# Minibinder variants against a GntR family regulator

The target is a GntR family transcriptional regulator from Campylobacterales.

Target sequence: MSKTSQKISSDRIYEYIIDAIKQGKLKSNDRIKEQHLAEEMGLSRTPVREALGILLNEGILIQDGKNGLIVAGLDLVSITKLYEMRELLESEAARLAVQYASKAEIEILINIVESQRNIKDTDIVALRAHNVLFHQTLYHYSNNHYLYKIMQNFEKTLILLGESTLAKTSRPKESYNEHLELVNAIKEKDAKKAADLARFHIHQAYKIRLERILNN

Starting binder: STAEEIFEVMRRIIRDLRPKALESEGEAALEGAAPGDQLADVEEVERALDEREEEARRNGNYGFYYDN

Backbone model:
């Protein structure tokens, strides 16, 4: 097996694990067994071991000692502290977008938000992609490269949150309305309202995360 | 993979914005108003996505896409 074939197989396994986590098929503390995974995916153990090593190094999997590799997760305190910072930074991104985004850039944000109407509420992958595009474009229009880099640094930690909040039945519609109100505040040049709406938007996601922990 | 699907969906959303941007610039010109730069701004978002995907390829890691 060539290095290119092993890298492709290893990338497939890595993506399989991430996808399973985000779909809720793998939960925090679930065990990952190397041989079972190799058999399930029809691959040799070498690319499996390589992918699991990368996931371990990145903290997405952790060594439990007795139980081998398990899926990492965040505890309640860590999630709360993470969301305190996310709410602050998302609020600031919105405030800066009011200050710096051009009229044409604001219209792009509005058009992105409205495009969610073309996505079925059950299409979680497409809804996640739309949410990505909206927030990345918003950060870009905040005109602060350091804010953008800070937000990128959260991405690995966000994997540890598990299943997407957009998988909750009511959330896609609520998120759409929140995005729409936010971009309308930016269009109105109301920096305080935009900041407050961005904070509110992230806080709703925090409440879903908290609800999942407390109901389990 | 889901990462590739996410980039494809984002590109599709942006691609669908191009006809609207062209229409808006044409409408502004017909009204005698200064044309906007909406098409150039759509292309900038496309370029930013291409750069992000290429960076992910260089790092061998497509799986890091965040969620609220």
């Amino acid at each position: 097996m060539s290095k290119t074939s092993q890298k492709i197989s290893s990338d497939r396994i890595y993506e399989y694990i991430i996808d399973a986590i985000k779909q809720g098929k793998l939960k925090s503390n679930d065990r990952i067994k190397e041989q079972h995974l190799a058999e399930e995916m029809g691959l040799s153990r070498t690319p499996v071991r390589e992918a699991l090593g990368i996931l371990l190094n990145e903290g997405i999997l952790i060594q439990d000692g007795k139980n081998g590799l398990i899926v990492a997760g965040l505890d309640l305190v860590s999630i709360t502290k993470l969301y305190e910072m996310r709410e602050l930074l998302e609020s600031e991104a919105a405030r800066l977008a009011v200050q710096y985004a051009s009229k044409a850039e604001i219209e792009i944000l509005i058009n992105i938000v409205e495009s969610q109407r073309n996505i079925k509420d059950t299409d979680i992958v497409a809804l996640r992609a739309h949410n990505v595009l909206f927030h990345q474009t918003l950060y870009h229009y905040s005109n602060n490269h350091y804010l953008y880099k800070i937000m990128q640094n959260f991405e690995k930690t966000l994997i540890l949150l598990g299943e997407s909040t957009l998988a909750k039945t009511s959330r896609p519609k609520e998120s759409y309305n929140e995005h729409l109100e936010l971009v309308n505040a930016i269009k109105e040049k109301d920096a305080k309202k935009a900041a407050d709406l961005a904070r509110f938007h992230i806080h709703q996601a925090y409440k879903i995360r908290l609800e999942r922990i407390l109901n389990n | 993979s889901t990462a590739e699907e996410i980039f494809e969906v984002m590109r599709r959303i942006i691609r669908d914005l191009r006809p609207k941007a062209l229409e808006s610039e044409g409408e502004a010109a017909l009204e005698g108003a200064a044309p906007g730069d909406q098409l150039a701004d759509v292309e900038e978002v496309e370029r930013a996505l291409d750069e992000r995907e290429e960076e992910a390829r260089r790092n061998g890691n497509y799986g890091f896409y965040y969620d609220n």

All structures and binding outcomes here are computed, not measured.

## 1. G36V + D37I

Binder loop residue G36 has no stable contact, and its neighbor D37 only grazes target A104. Against the target, G36V + D37I makes for a far better predicted binder and becomes the parent. V36 now rests against target E107, and I37 against target I108. Added hydrophobic packing probably helps, though neither edit is tested alone.

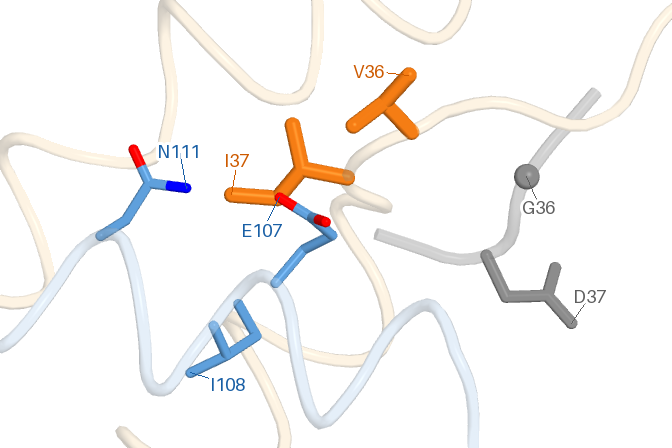
G36V + D37I near target E107, I108 and N111, with the old binder overlaid on the new pose (old side chains gray, new orange, target blue). Only one of the repeated predictions is pictured each time, with dashes for its possible hydrogen bonds; the text follows the consensus of the predictions, so the two can differ.

## 2. D41E + G60A + Y66F

Binder D41 touches target I108 near the like-charged E105, and G60 skims target D11 and Y14. Y66 nestles among target V132, H135 and L158, hydrogen bonding to R86 and E90. This variant is predicted to bind far less strongly, so the parent stays. The variant has no reliable pose, but losing the tyrosine hydroxyl is one plausible cause.

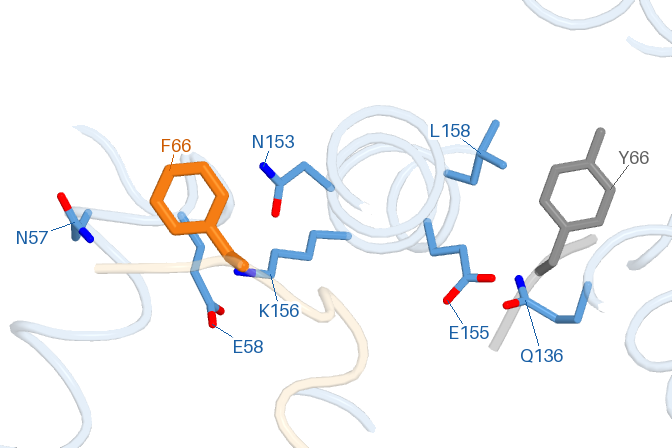
Y66F overlaid on the parent's pose, with target Q136, E155 and L158.

## 3. I14V + L17P

In the binder's first helix, I14 meets target I112 and L133, and L17 meets target N111. Where I14V + L17P is made, predicted affinity drops steeply, and the edits are discarded. The binder's placement becomes uncertain. Proline likely disrupts the helix, while valine offers less packing surface.

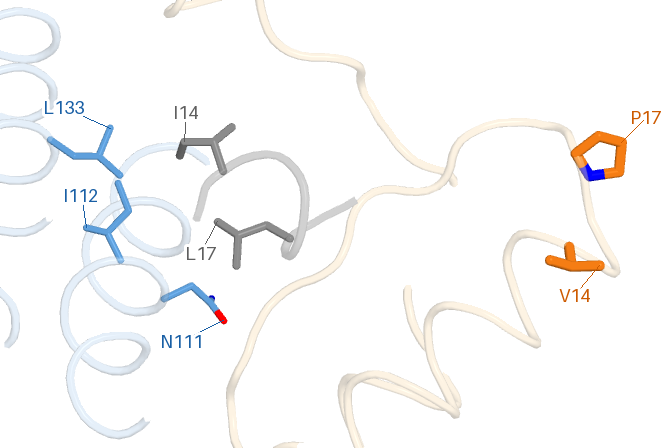
I14V + L17P on the parent's pose, with target N111, I112 and L133.

## 4. F64E + Y65Q

In the binder's tail, F64 lies against target Y14, I18, E155 and K156, and Y65 against target K22, R128 and V132. Computationally, the binder carrying F64E + Y65Q compares very unfavorably with the parent, which stays. No dependable pose emerges. Flexible polar side chains probably cannot replace the rings' broad packing surfaces.

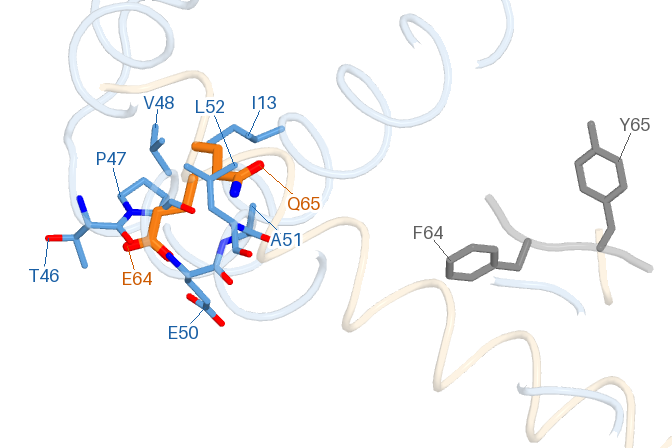
F64E + Y65Q on the parent's pose, with target T46, P47 and E50.

## 5. I37L + E55H + Y66H

Binder I37 contacts target I108, E55 brushes target Q152, and Y66 bonds to target R86 and E90. Relative to the parent, these edits make the modelled interaction much weaker and are dropped. Without a trustworthy pose the cause is unclear, though histidine may not reach tyrosine's partners.

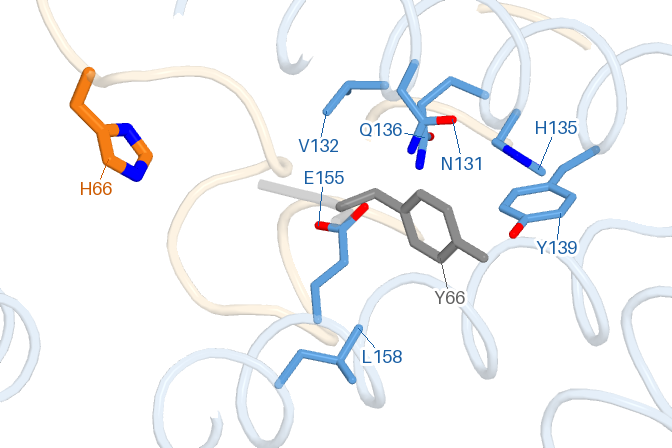
Y66H on the parent's pose, with target V132, H135 and L158.

## 6. R52Q + N68D

R52, in the binder's second helix, hydrogen bonds to target Q136 and forms a salt bridge with E155. The terminal N68 bonds to target Y83, R86 and H201. For R52Q + N68D, predicted binding is about steady, and the parent stays. Q52 keeps the Q136 bond but loses the bridge, while D68 gains one with target R171. These changes may cancel, or each may matter little.

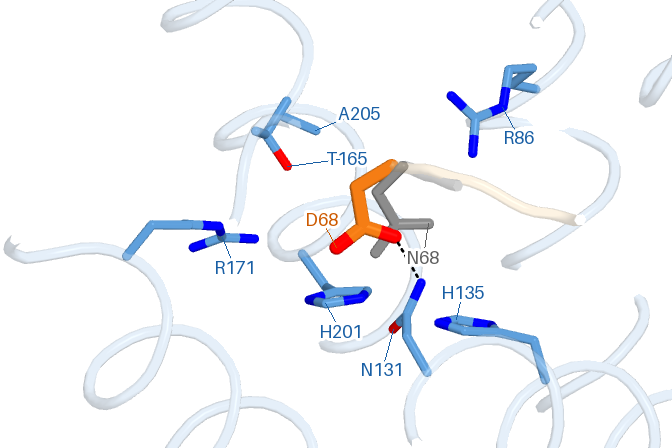
N68D with target R86, N131 and R171.

## 7. T2N + E44P + N68S

Binder T2 grazes target R128, E44 in the second helix hydrogen bonds to target H140, and N68 bonds to target Y83, R86 and H201. Against the target, this set makes for a better predicted binder and becomes the parent.

N2 stays peripheral, P44 has no lasting contact, and S68 bonds to target Y83 and N131. Binder D41 now touches target A104 and no longer sits close to E105. Reduced repulsion could explain the gain, but no single edit can be credited.

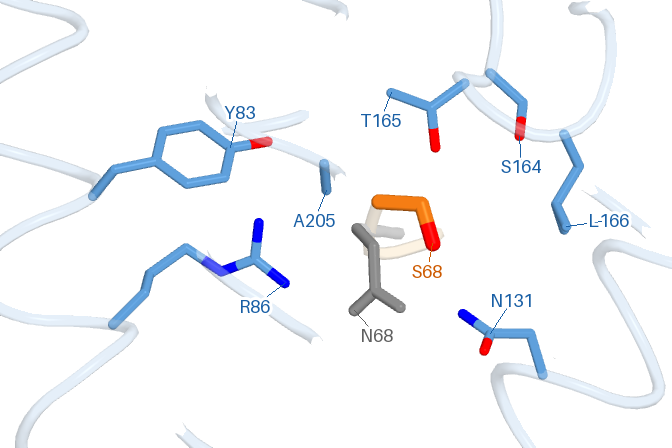
N68S with target Y83, R86 and N131.

## 8. V45L + S68N

V45, in the binder's second helix, touches target I108, while S68 bonds to target Y83 and N131. The variant is expected to bind about as strongly as the parent, which stays. L45 reaches target T137 and Y141 instead, and N68 adds a bond to target H201. The new contacts bring no evident benefit.

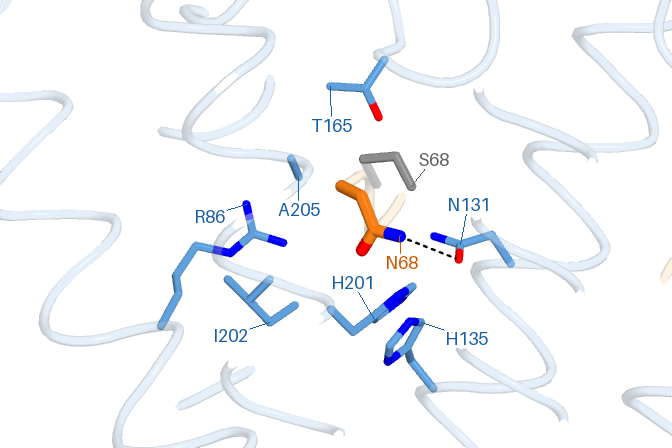
S68N with target R86, N131 and H201.

## 9. L17R + V36I + D41N

Binder L17, V36 and D41 sit against target N111, E107 and A104, respectively, along one target helix. With these edits, expected affinity falls sharply, and the parent is kept. No pose is convincing, so the reason is speculative: arginine and isoleucine may be too bulky here.

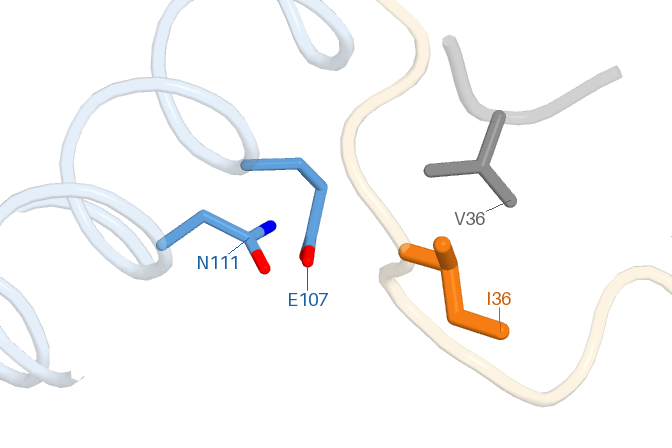
V36I on the parent's pose, with target E107 and N111.

## 10. L49Y + N59L + D67S

Binder L49 skims target Q136, N59 has no stable partner, and D67 lightly touches target R86, N131, L158 and S164. Computationally, this binder fares far worse than the parent and is set aside. Its pose is uncertain, and such faint contacts do not explain the loss. Tyrosine's bulk or the tail's lost negative charge might contribute.

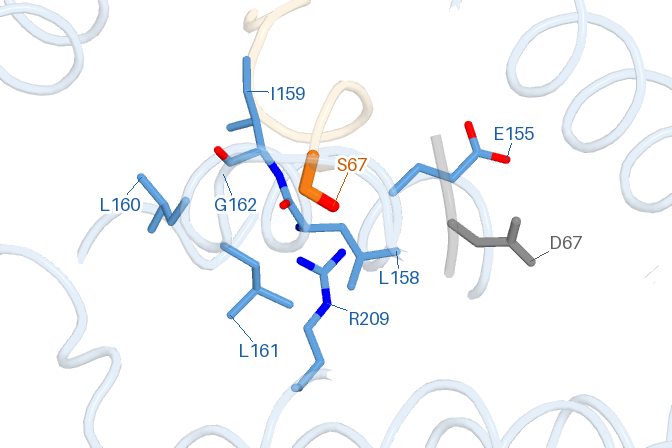
D67S on the parent's pose, with target L158, I159 and R209.

## 11. R58W + N59W + Y66D

Binder R58 and N59, late in the second helix, make no lasting contact, and in this parent Y66 leans on target V132. These edits make the predicted interaction weaker, so the parent stays. Neither tryptophan engages the target. D66 forms a salt bridge with target R86, but binder K20 and S68 lose their bonds to target N111 and Y83. The charge pair may not repay losing the ring.

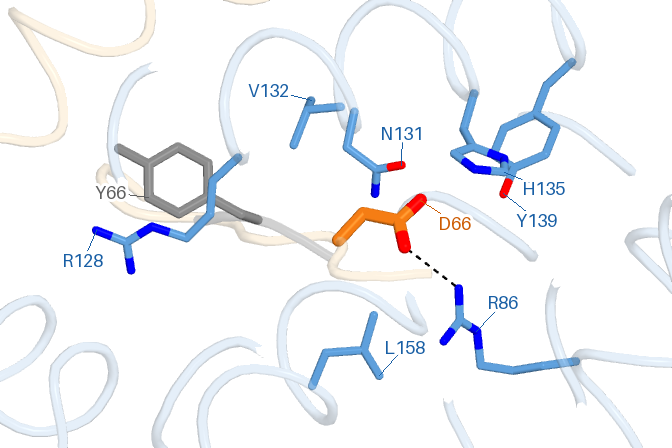
Y66D with target R86, N131, V132 and H135.

## 12. V9S + V36T + Y66H

V9, in the binder's first helix, covers target A126 and A129, while V36 meets target E107 and Y66 meets target V132. For this set, computed binding is much lower, and the edits are dropped. No clear pose results. Each edit makes a packing residue more polar, which likely makes burial less favorable.

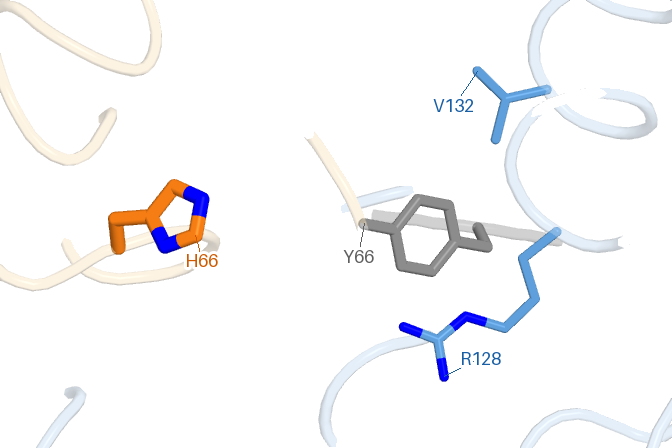
Y66H on the parent's pose, with target R128 and V132.

## 13. E5R + N59G + S68D

Binder E5, in the first helix, touches target V125, N59 has no stable partner, and S68 bonds to target Y83 and N131. These edits make for an essentially unchanged binder in the predictions, and the parent stays. R5 forms a salt bridge with target D123, and D68 trades serine's bonds for others, including a bridge to target R171. The cost of stripping water from these charges may offset their attraction.

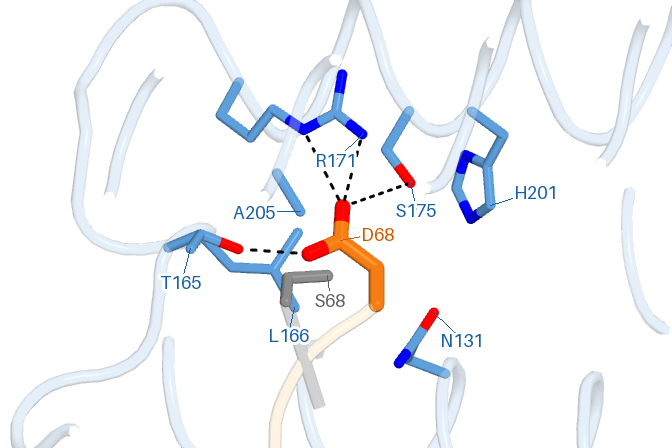
S68D with target T165, R171 and S175.

## 14. N2T + I6E + V45L

In the binder's first helix, N2 brushes target V125 and R128, and I6 rests on target V125 and A129. V45 touches target I108. This variant is predicted to bind more strongly and becomes the parent.

T2 hydrogen bonds to target D19 and Q23, E6 forms salt bridges with target K22 and R128, and L45 meets target T137 and Y141. Glutamate between basic residues is an attractive explanation, since T2 was present earlier and variant 8 carried L45 without gain. Still, I6E is never isolated.

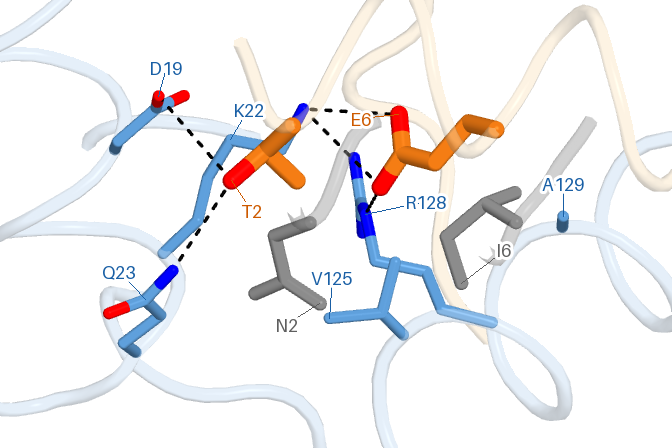
N2T + I6E with target D19, K22, Q23 and R128.

## 15. A3L + L45H + R52G

Binder A3 grazes target D19, L45 lies against target T137 and Y141, and R52 engages target Q136 and E155. Where these edits are made, modelled affinity plunges, so the parent stays. The binder adopts a different pose, with L3 against target E15 and both H45 and G52 disengaged. Glycine removes arginine's bonds and may also loosen the helix.

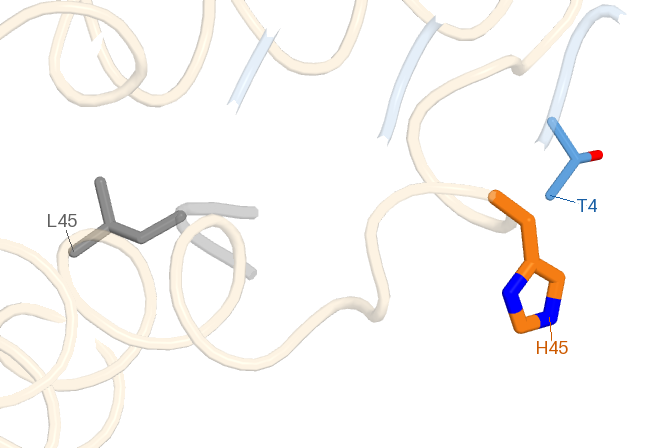
L45H with target T4, the old binder overlaid on the new pose.

## 16. T2S + K20V + L45A

Binder T2 bonds to target D19 and Q23, K20 bonds to target N111, and L45 touches target T137 and Y141. Computationally, this variant binds comparably to the parent, which is retained. S2 keeps the bonds to D19, V20 only skims N111, and A45 loses contact. The K20 and L45 contacts therefore look dispensable.

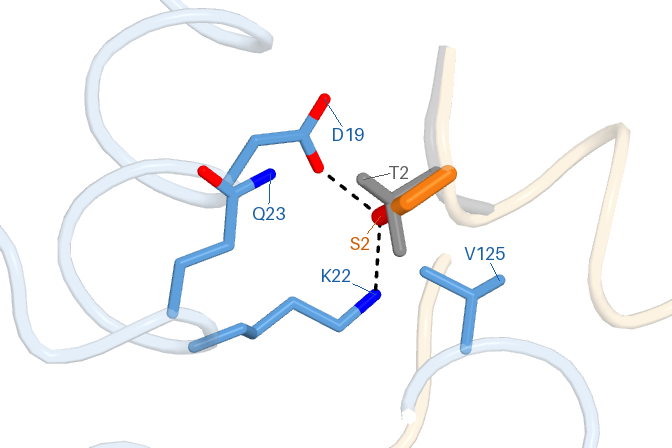
T2S with target D19, Q23 and V125.

## What this target wants from a binder

The best design is variant 14, predicted to bind far better than the start. It carries I6E + G36V + D37I + E44P + V45L + N68S.

Final binder: STAEEEFEVMRRIIRDLRPKALESEGEAALEGAAPVIQLADVEPLERALDEREEEARRNGNYGFYYDS

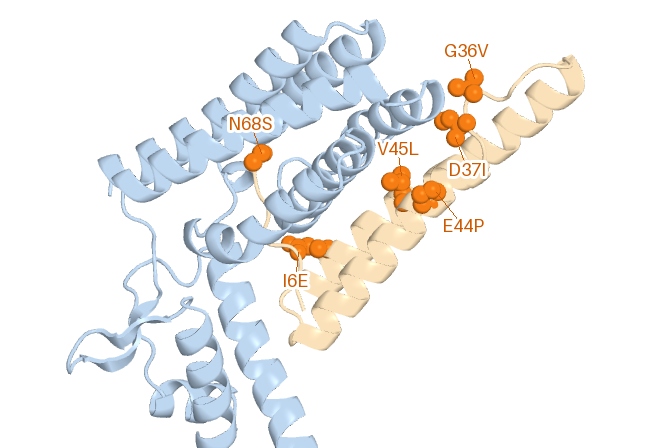
The final complex, target pale blue and binder pale orange, with side chains that differ from the start as orange spheres.

The predictions favor a hydrophobic face on the first helix, with binder V9, M10, I13 and I14 covering the target patch around A129 and L133. Nearby, they favor a small hydroxyl residue at position 2 for target D19, and glutamate at 6 for target K22 and R128. Binder V36 and I37 supply branched, nonpolar packing on target E107 and I108, and position 52 appears to need a hydrogen-bonding side chain for target Q136.

In the tail, the predictions favor aromatics at 64 to 66, with Y66 bonding to target R86, E90 and Y139, and aspartate at 67 for target R209. Positions 20, 45 and 68 look more tolerant, and extra salt bridges alone promise no gain.

Proline at 17, glycine at 52, polar replacements at 9 or 36, and substitutions of the tail aromatics all accompany weaker predicted binding. They are best avoided, although each appears only alongside other edits.